# Reading the interface of a helical minibinder on an SCP2 domain

The surface this binder covers on its target, an SCP2 domain-containing protein, is largely helical and rich in methionine, with loops and a cluster of charged residues alongside. The binder, a 78-residue miniprotein, lays two helices across it.

Target sequence: MNAKEKLRALVEKMNREPAHIAEEKDRVFQFDLKESGSIQVQFKDGKAYMIEEATEEPNVTLKMNDESFIKMLNDDLNTTMAFMSGKLKVDGSMGLAMKLQQLVKEYKEVS

Starting binder: SKEKIEKELKDLEKMEKLLIRVIEQFENFLRNPGSGHEGETKEEYKKREKYARKNLKNVRKELKEVREEIKEAKKELQ

Structure prediction before any mutation:
Amino acid sequence: MNAKEKLRALVEKMNREPAHIAEEKDRVFQFDLKESGSIQVQFKDGKAYMIEEATEEPNVTLKMNDESFIKMLNDDLNTTMAFMSGKLKVDGSMGLAMKLQQLVKEYKEVS
Amino acid sequence: SKEKIEKELKDLEKMEKLLIRVIEQFENFLRNPGSGHEGETKEEYKKREKYARKNLKNVRKELKEVREEIKEAKKELQ
């Protein structure tokens, strides 16, 4: 699956099994992907929305290539090491970036 | 409301724990400089180290800010 398809699948999974996002504050995560362009995920009122055109004000922007993004969504990226090396650039809160990684990990076990 | 402040406090405490773990990983990397990428030039390593030190400084600042927010939230619950 490509980057957009992977992200859409995760967002659909989050809404199907919302327990891990139910207490999340309303936030917008932006992903600036080298091949796929800018994509957003909005958390609002315990639900997740994929926004394929970056129209919302982001709380955090994560910048990486598509390969690294797919690895991150598969829980196959060491996010802190990618951040230290510059493969992942974070504009905004590193705490929010790590919270997203934690959510990805939690949803890996959801079918 | 107190329920809103308690929810905010839980979110901040989770953020604090995550930031502490990031800092520990940065400190371990900087303490062990031979753990870089294979084939990396001396100049490439120095650039990556400088970038890591800049980001560590920013993460430490974020942790300090989160801790102040935790302190403020706890005062509001007293």
């Amino acid at each position: 699956m490509n980057a957009k398809e992977k992200l859409r699948a995760l967002v659909e999974k989050m809404n199907r099994e919302p327990a891990h996002i139910a207490e999340e504050k309303d936030r917008v995560f932006q992903f600036d992907l080298k091949e796929s362009g800018s994509i957003q995920v909005q958390f609002k009122d315990g639900k997740a929305y994929m926004i394929e055109e970056a129209t919302e004000e982001p709380n955090v922007t994560l910048k990486m290539n598509d390969e690294s993004f797919i690895k991150m969504l598969n829980d196959d990226l060491n996010t802190t090491m990618a951040f230290m090396s510059g493969k992942l650039k974070v504009d905004g809160s590193m705490g929010l970036a790590m919270k997203l990684q934690q959510l990805v990990k939690e949803y890996k076990e959801v079918s | 409301s107190k329920e809103k402040i308690e929810k905010e406090l839980k979110d901040l405490e989770k953020m604090e724990k995550l930031l502490i773990r990031v800092i520990e990983q940065f400190e371990n990397f900087l303490r062990n400089p031979g753990s870089g990428h294979e084939g990396e030039t001396k100049e490439e390593y120095k650039k990556r180290e400088k970038y890591a030190r800049k980001n560590l400084k920013n993460v430490r600042k974020e942790l300090k800010e989160v801790r102040e927010e935790i302190k403020e939230a706890k005062k509001e619950l007293q």

Every structure and outcome here is a computed prediction, and none comes from an experiment. Each mutant carries swaps in the binder and is compared with the incumbent, the best design so far.

## 1. Asp11Asn and Gln25Ala

What happens when the first helix gives up a charge and an amide?

Result: The mutant ranks worse. Asp11 forms salt bridges with target Arg27 and Lys99, whereas Asn11 only grazes Lys99. Ala25 touches target Met84 but loses the hydrogen bond from Gln25 to target Thr80. Either loss could be responsible.

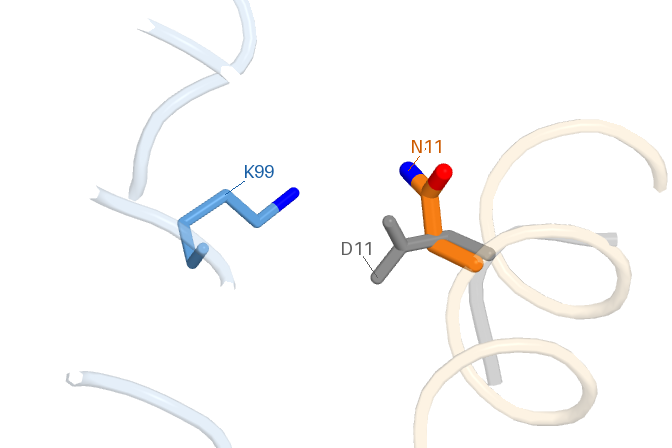
Asp11Asn near target Lys99, with the old binder laid onto the new pose; the old side chain is gray, the new one orange and target residues blue. Each close-up shows one of several predicted models, with close polar atoms joined by dashes; the text counts only contacts that most of the models share.

## 2. Glu62Leu

Can leucine replace a glutamate on the second helix?

Result: Predicted affinity falls sharply. Glu62 hydrogen-bonds to target Ser93 and the backbone of Met94 and Gly95, where a target helix begins. Leucine cannot make these bonds, which may be why the mutant has no reliable placement.

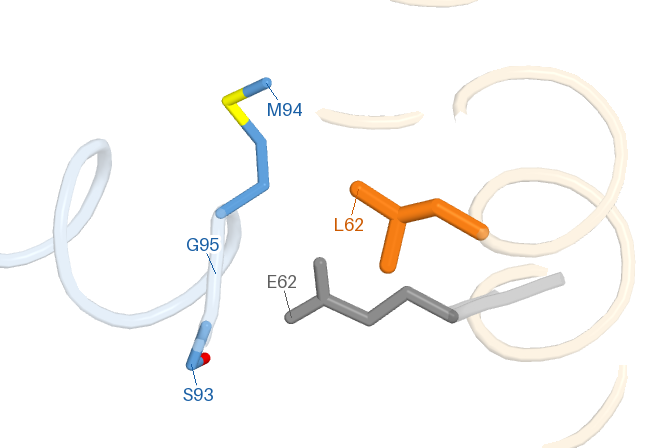
Glu62Leu beside target Ser93, Met94 and Gly95.

## 3. Arg48Phe

How does an aromatic ring fare at this position on the second helix?

Result: The ranking is about level, so the incumbent stays. Arg48 rests against target Ser85, and Phe48 touches both Ser85 and Met84. The added contact brings no evident gain.

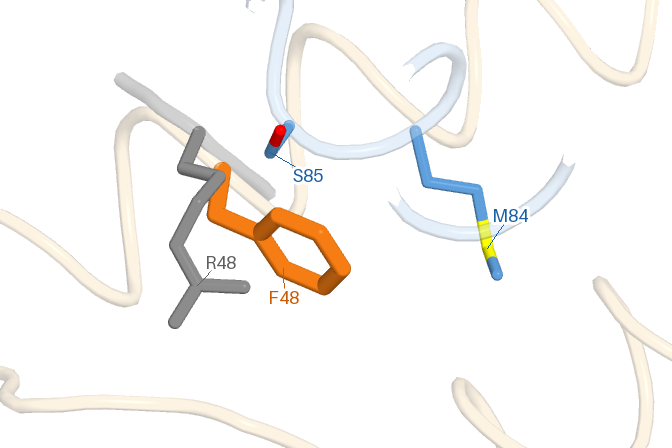
Arg48Phe with target Met84 and Ser85.

## 4. Glu8Lys and Asp11Thr

What if neighboring acids on the first helix become a base and a small alcohol?

Result: The pair comes out far behind in the prediction. Glu8 loses its salt bridge to target Lys25, and Asp11 its bridges to Arg27 and Lys99. Neither replacement holds a stable contact, and the binder shifts. This mostly basic patch appears to prefer acidic partners.

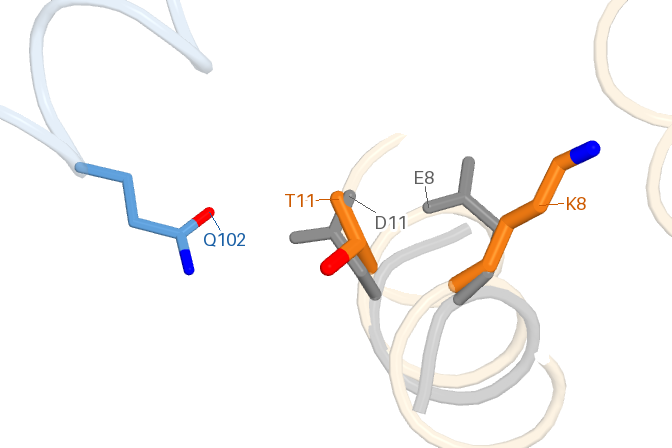
Asp11Thr and Glu8Lys with target Gln102, the old binder laid onto the new pose.

## 5. Lys7Arg and Phe26Val

How does the first helix take a different base and a smaller hydrophobic residue?

Result: Predicted binding is essentially unchanged. Arg7 merely brushes target Glu23, which Lys7 lies against. Val26 keeps target Met84 but gives up Thr80 and Phe83, suggesting that the ring contributes less than its size implies.

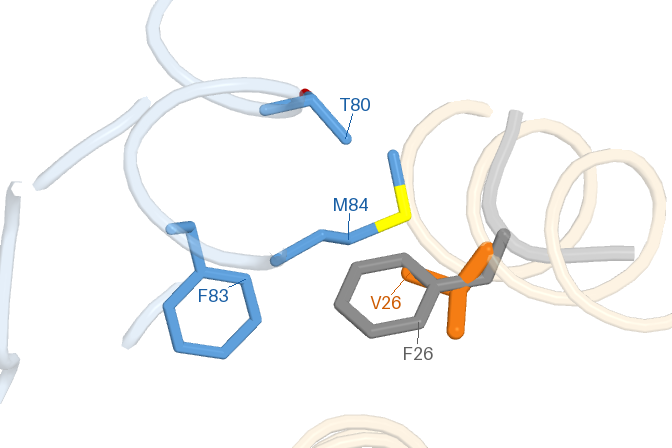
Phe26Val with target Thr80, Phe83 and Met84.

## 6. Met15Tyr

Does tyrosine suit this methionine's place on the first helix?

Result: The swap is computed to be strongly unfavorable. Met15 lies on target Gly95 and Leu96, while Tyr15 meets Met98 instead, and the salt bridge from binder Glu8 to target Lys25 disappears. The rigid ring probably sits poorly so close to the target's backbone.

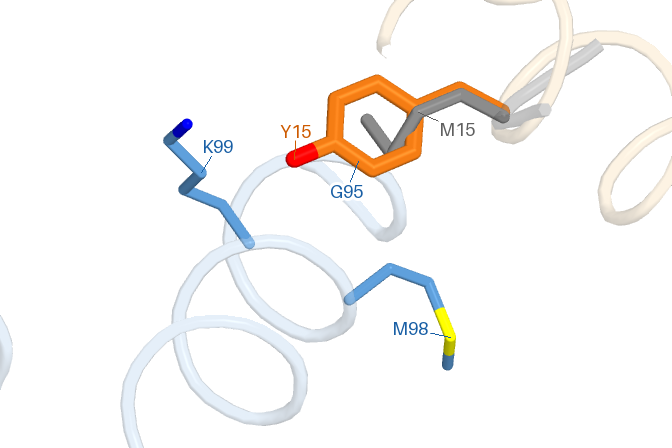
Met15Tyr with target Gly95, Met98 and Lys99, the old binder laid onto the new pose.

## 7. Asp11Asn and Val59Leu

What follows from neutralizing Asp11 while enlarging a valine on the second helix?

Result: This mutant ranks worse. Leu59 keeps the valine's partners, target Phe83 and Met94, but Asn11 again lacks the salt bridges. The lost charge is the likelier cause, though it is not tested alone.

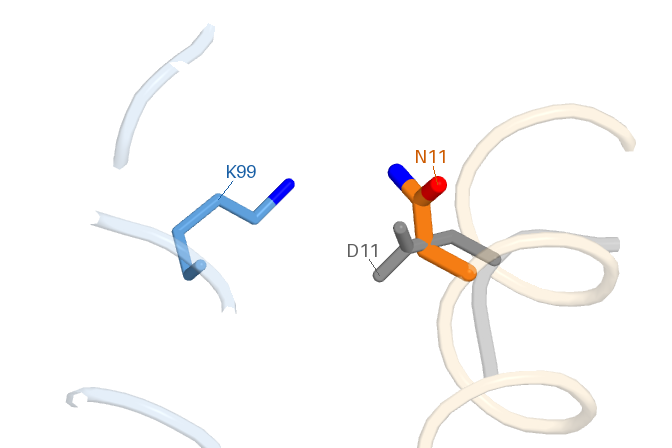
Asp11Asn near target Lys99, the old binder laid onto the new pose.

## 8. Phe26Met

What does a flexible chain do in place of this ring on the first helix?

Result: The swap is predicted to strengthen binding, and the mutant becomes the incumbent. Met26 retains target Phe83 and Met84 while releasing Thr80. Binder Phe29 now reaches target Met81, and binder Tyr51 and Ala52 reach Met84. Methionine's flexibility may let both helices settle more closely.

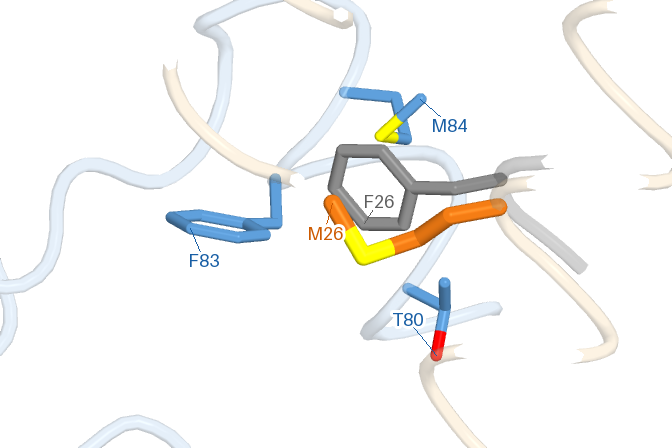
Phe26Met with target Thr80, Phe83 and Met84.

## 9. Glu62His

Can another polar side chain stand in for Glu62?

Result: The mutant ranks far worse, and its position on the target is uncertain. Histidine can hydrogen-bond, but it probably lacks the charge and geometry with which glutamate engages target Ser93, Met94 and Gly95.

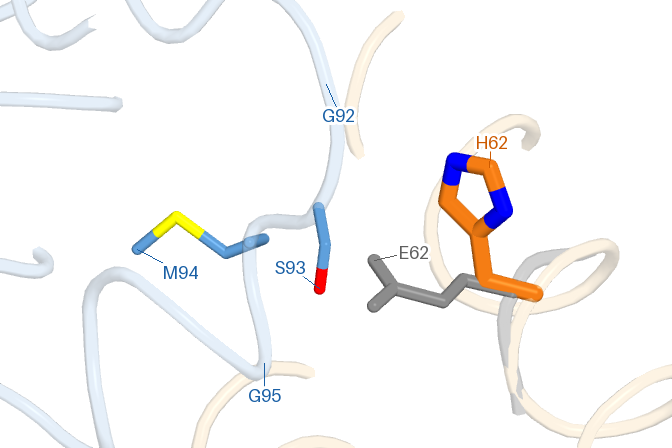
Glu62His with target Gly92 through Gly95, the mutant laid onto the earlier design's pose.

## 10. Tyr51Phe

Does this hydroxyl on the second helix matter?

Result: The prediction hardly moves, and the incumbent stays. Both rings lie against target Met84 and Gly86, so the hydroxyl seems dispensable.

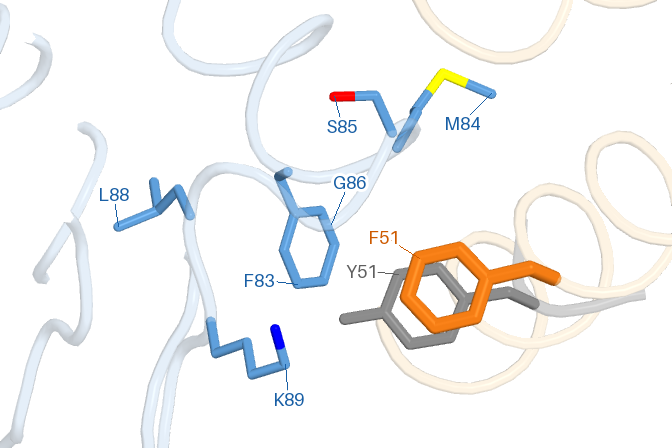
Tyr51Phe with target Phe83 through Gly86, Leu88 and Lys89.

## 11. Glu8Leu and Leu30Ile

What comes of swaps near opposite ends of the first helix?

Result: Predicted affinity falls. Leu8 trades the salt bridge with target Lys25 for a glancing touch. Ile30 meets target Met84 as Leu30 does, but binder Asn55 loses a hydrogen bond to the backbone of target Phe83. The swaps' effects cannot be separated.

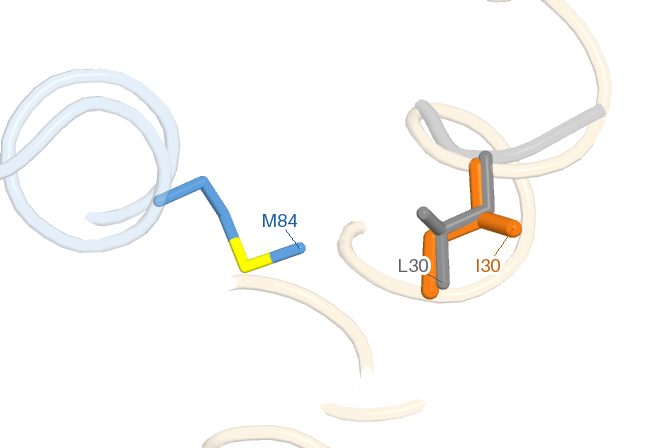
Leu30Ile against target Met84.

## 12. Leu19Trp and Gln25Arg

How does the middle of the first helix respond to larger side chains?

Result: The pair is predicted to weaken binding greatly, with no dependable docking. In the incumbent, Leu19 fits against target Met94 and Gly95, and Gln25 hydrogen-bonds to target Thr80. Crowding by tryptophan is plausible, though arginine may contribute.

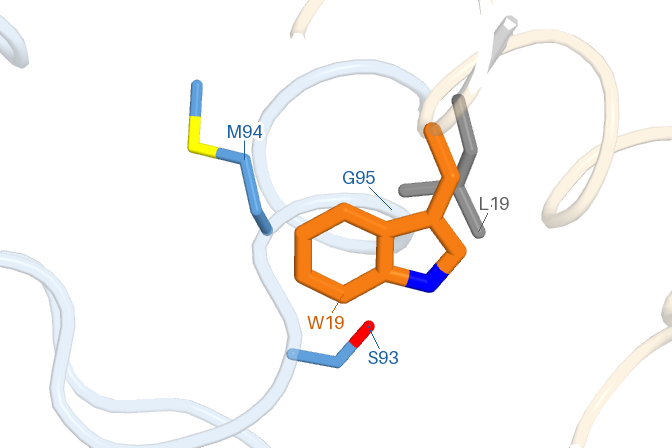
Leu19Trp with target Ser93, Met94 and Gly95, the mutant laid onto the earlier design's pose.

## 13. Met26Phe and Glu62Gln

What if phenylalanine returns and Glu62 becomes its amide?

Result: The mutant lands far behind in the prediction and cannot be placed reliably. It undoes the favorable methionine against target Phe83 and Met84. Yet the starting design docks with Phe26, so suspicion falls mainly on the lost carboxylate beside target Ser93.

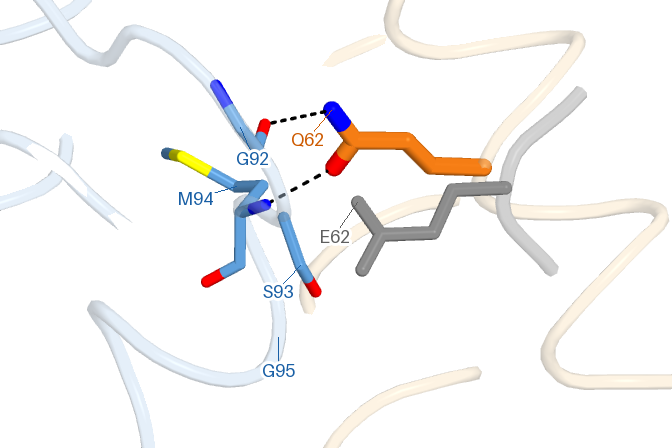
Glu62Gln with target Gly92 through Gly95.

## 14. Lys7His and Met15Arg

How do histidine and arginine fare facing the target's charged cluster?

Result: The combination is computed to be unfavorable. His7 hydrogen-bonds to the backbone of target Glu23 and touches Lys25. Arg15 abandons methionine's contacts with target Gly95 and Leu96 and approaches Arg27, where repulsion may outweigh the new bond.

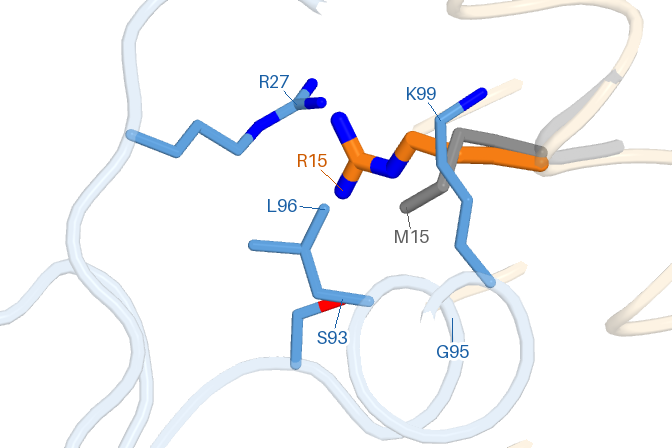
Met15Arg with target Arg27, Ser93, Gly95, Leu96 and Lys99.

## 15. Asn55Trp and Glu62His

What do two aromatic residues do on the second helix?

Result: The mutant ranks far worse, without a trustworthy pose. The swaps remove Asn55, which hydrogen-bonds to the backbone of target Phe83, and Glu62, which bonds around Ser93. Glu62His alone has a similar outcome, so we learn little about tryptophan.

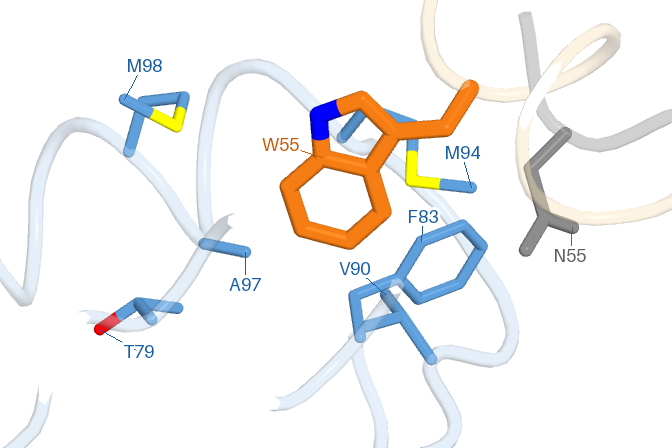
Asn55Trp with target Thr79, Phe83, Val90, Met94, Ala97 and Met98.

## 16. Gln25Asn and Phe29Leu

What happens when side chains late in the first helix shrink?

Result: The computed outcome is roughly a tie, leaving the incumbent in place. Asn25 touches target Thr80 without glutamine's hydrogen bond, and Leu29 keeps target Met81 and Met84. Neither that bond nor the ring appears essential.

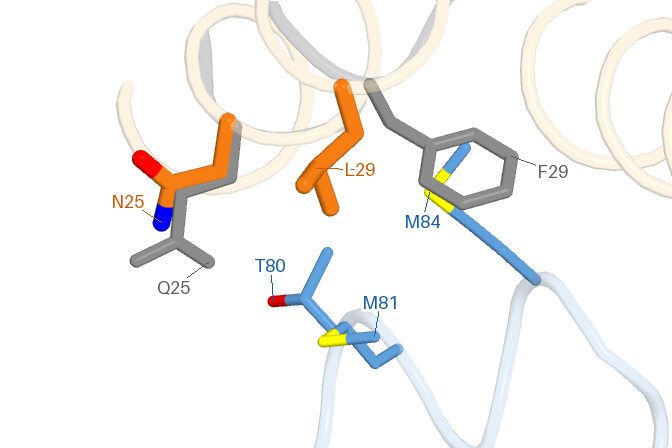
Phe29Leu and Gln25Asn with target Thr80, Met81 and Met84.

## 17. Met15Ile and Asn55Arg

How does a branched residue on the first helix combine with arginine on the second?

Result: The pair comes out ahead in the prediction and joins Met26 in the new incumbent. Ile15 keeps target Gly95 but not Leu96. Arg55 lies against target Phe83 without asparagine's backbone hydrogen bond. These contacts do not explain the gain, and neither swap can claim it alone.

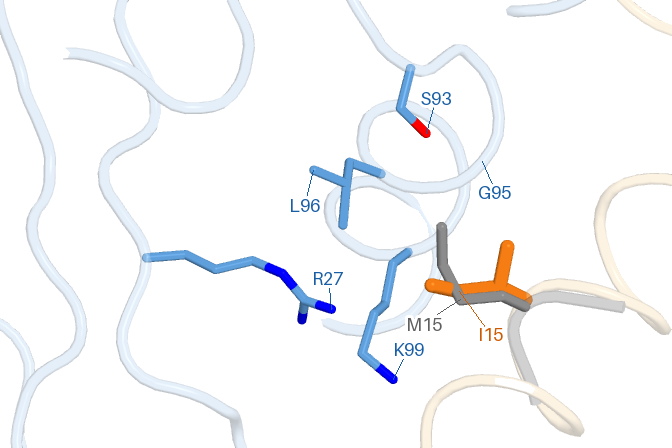
Met15Ile with target Arg27, Ser93, Gly95, Leu96 and Lys99.

## 18. Glu8Asp and Met26Phe

What about a shorter acid together with the original ring at position 26?

Result: Predicted affinity drops steeply. Glu8 by now only skims target Lys25, and Asp8 holds no lasting contact. Phe26 fails to keep methionine's hold on target Phe83 and Met84, and binder Leu30 also leaves Met84. This fits the earlier preference for Met26, although Asp8 may share the responsibility.

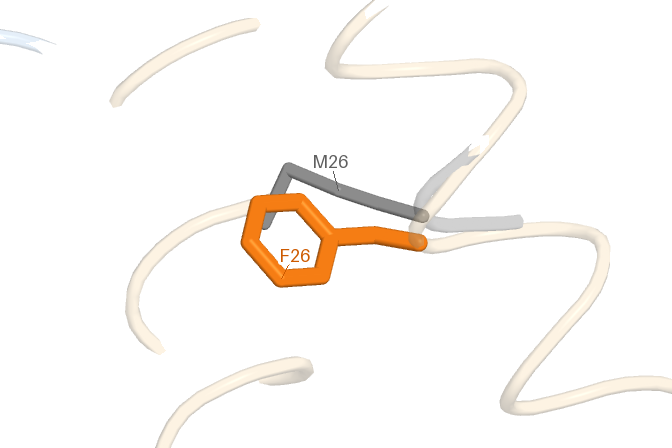
Met26Phe, the old binder laid onto the new pose, with no target residue close enough to be drawn.

## The best design

The mutant from trial 17, carrying Met15Ile, Phe26Met and Asn55Arg, is the best overall. It ranks far better than the start, and its interface is predicted with confidence.

Final binder: SKEKIEKELKDLEKIEKLLIRVIEQMENFLRNPGSGHEGETKEEYKKREKYARKRLKNVRKELKEVREEIKEAKKELQ

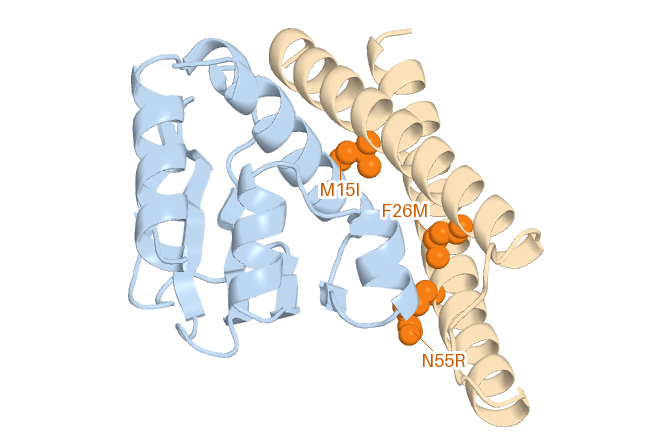
The whole final complex, with the target pale blue, the binder pale orange and side chains that differ from the start as orange spheres.

## What this target wants

The predictions favor glutamate at binder position 62, where its carboxylate appears to cap the target helix starting just after Ser93. They also favor Asp11 facing target Arg27 and Lys99, although that evidence comes only from paired swaps.

Much of the remaining interface is hydrophobic. Binder Ile15, Leu18, Leu19 and Val22 cover target Met94, Gly95 and Met98, while Met26, Phe29, Leu30, Tyr51, Ala52, Arg55 and Val59 gather around target Phe83 and Met84. Flexible methionine is preferred to phenylalanine at 26, and Ile15 and Arg55 are supported as a pair. Positions 48 and 51 tolerate phenylalanine, and 25 and 29 accept somewhat smaller residues together.

The predictions argue against replacing Glu62, removing the acids that face the basic patch, putting bulky rings over target Gly95, or bringing a positive charge toward target Arg27.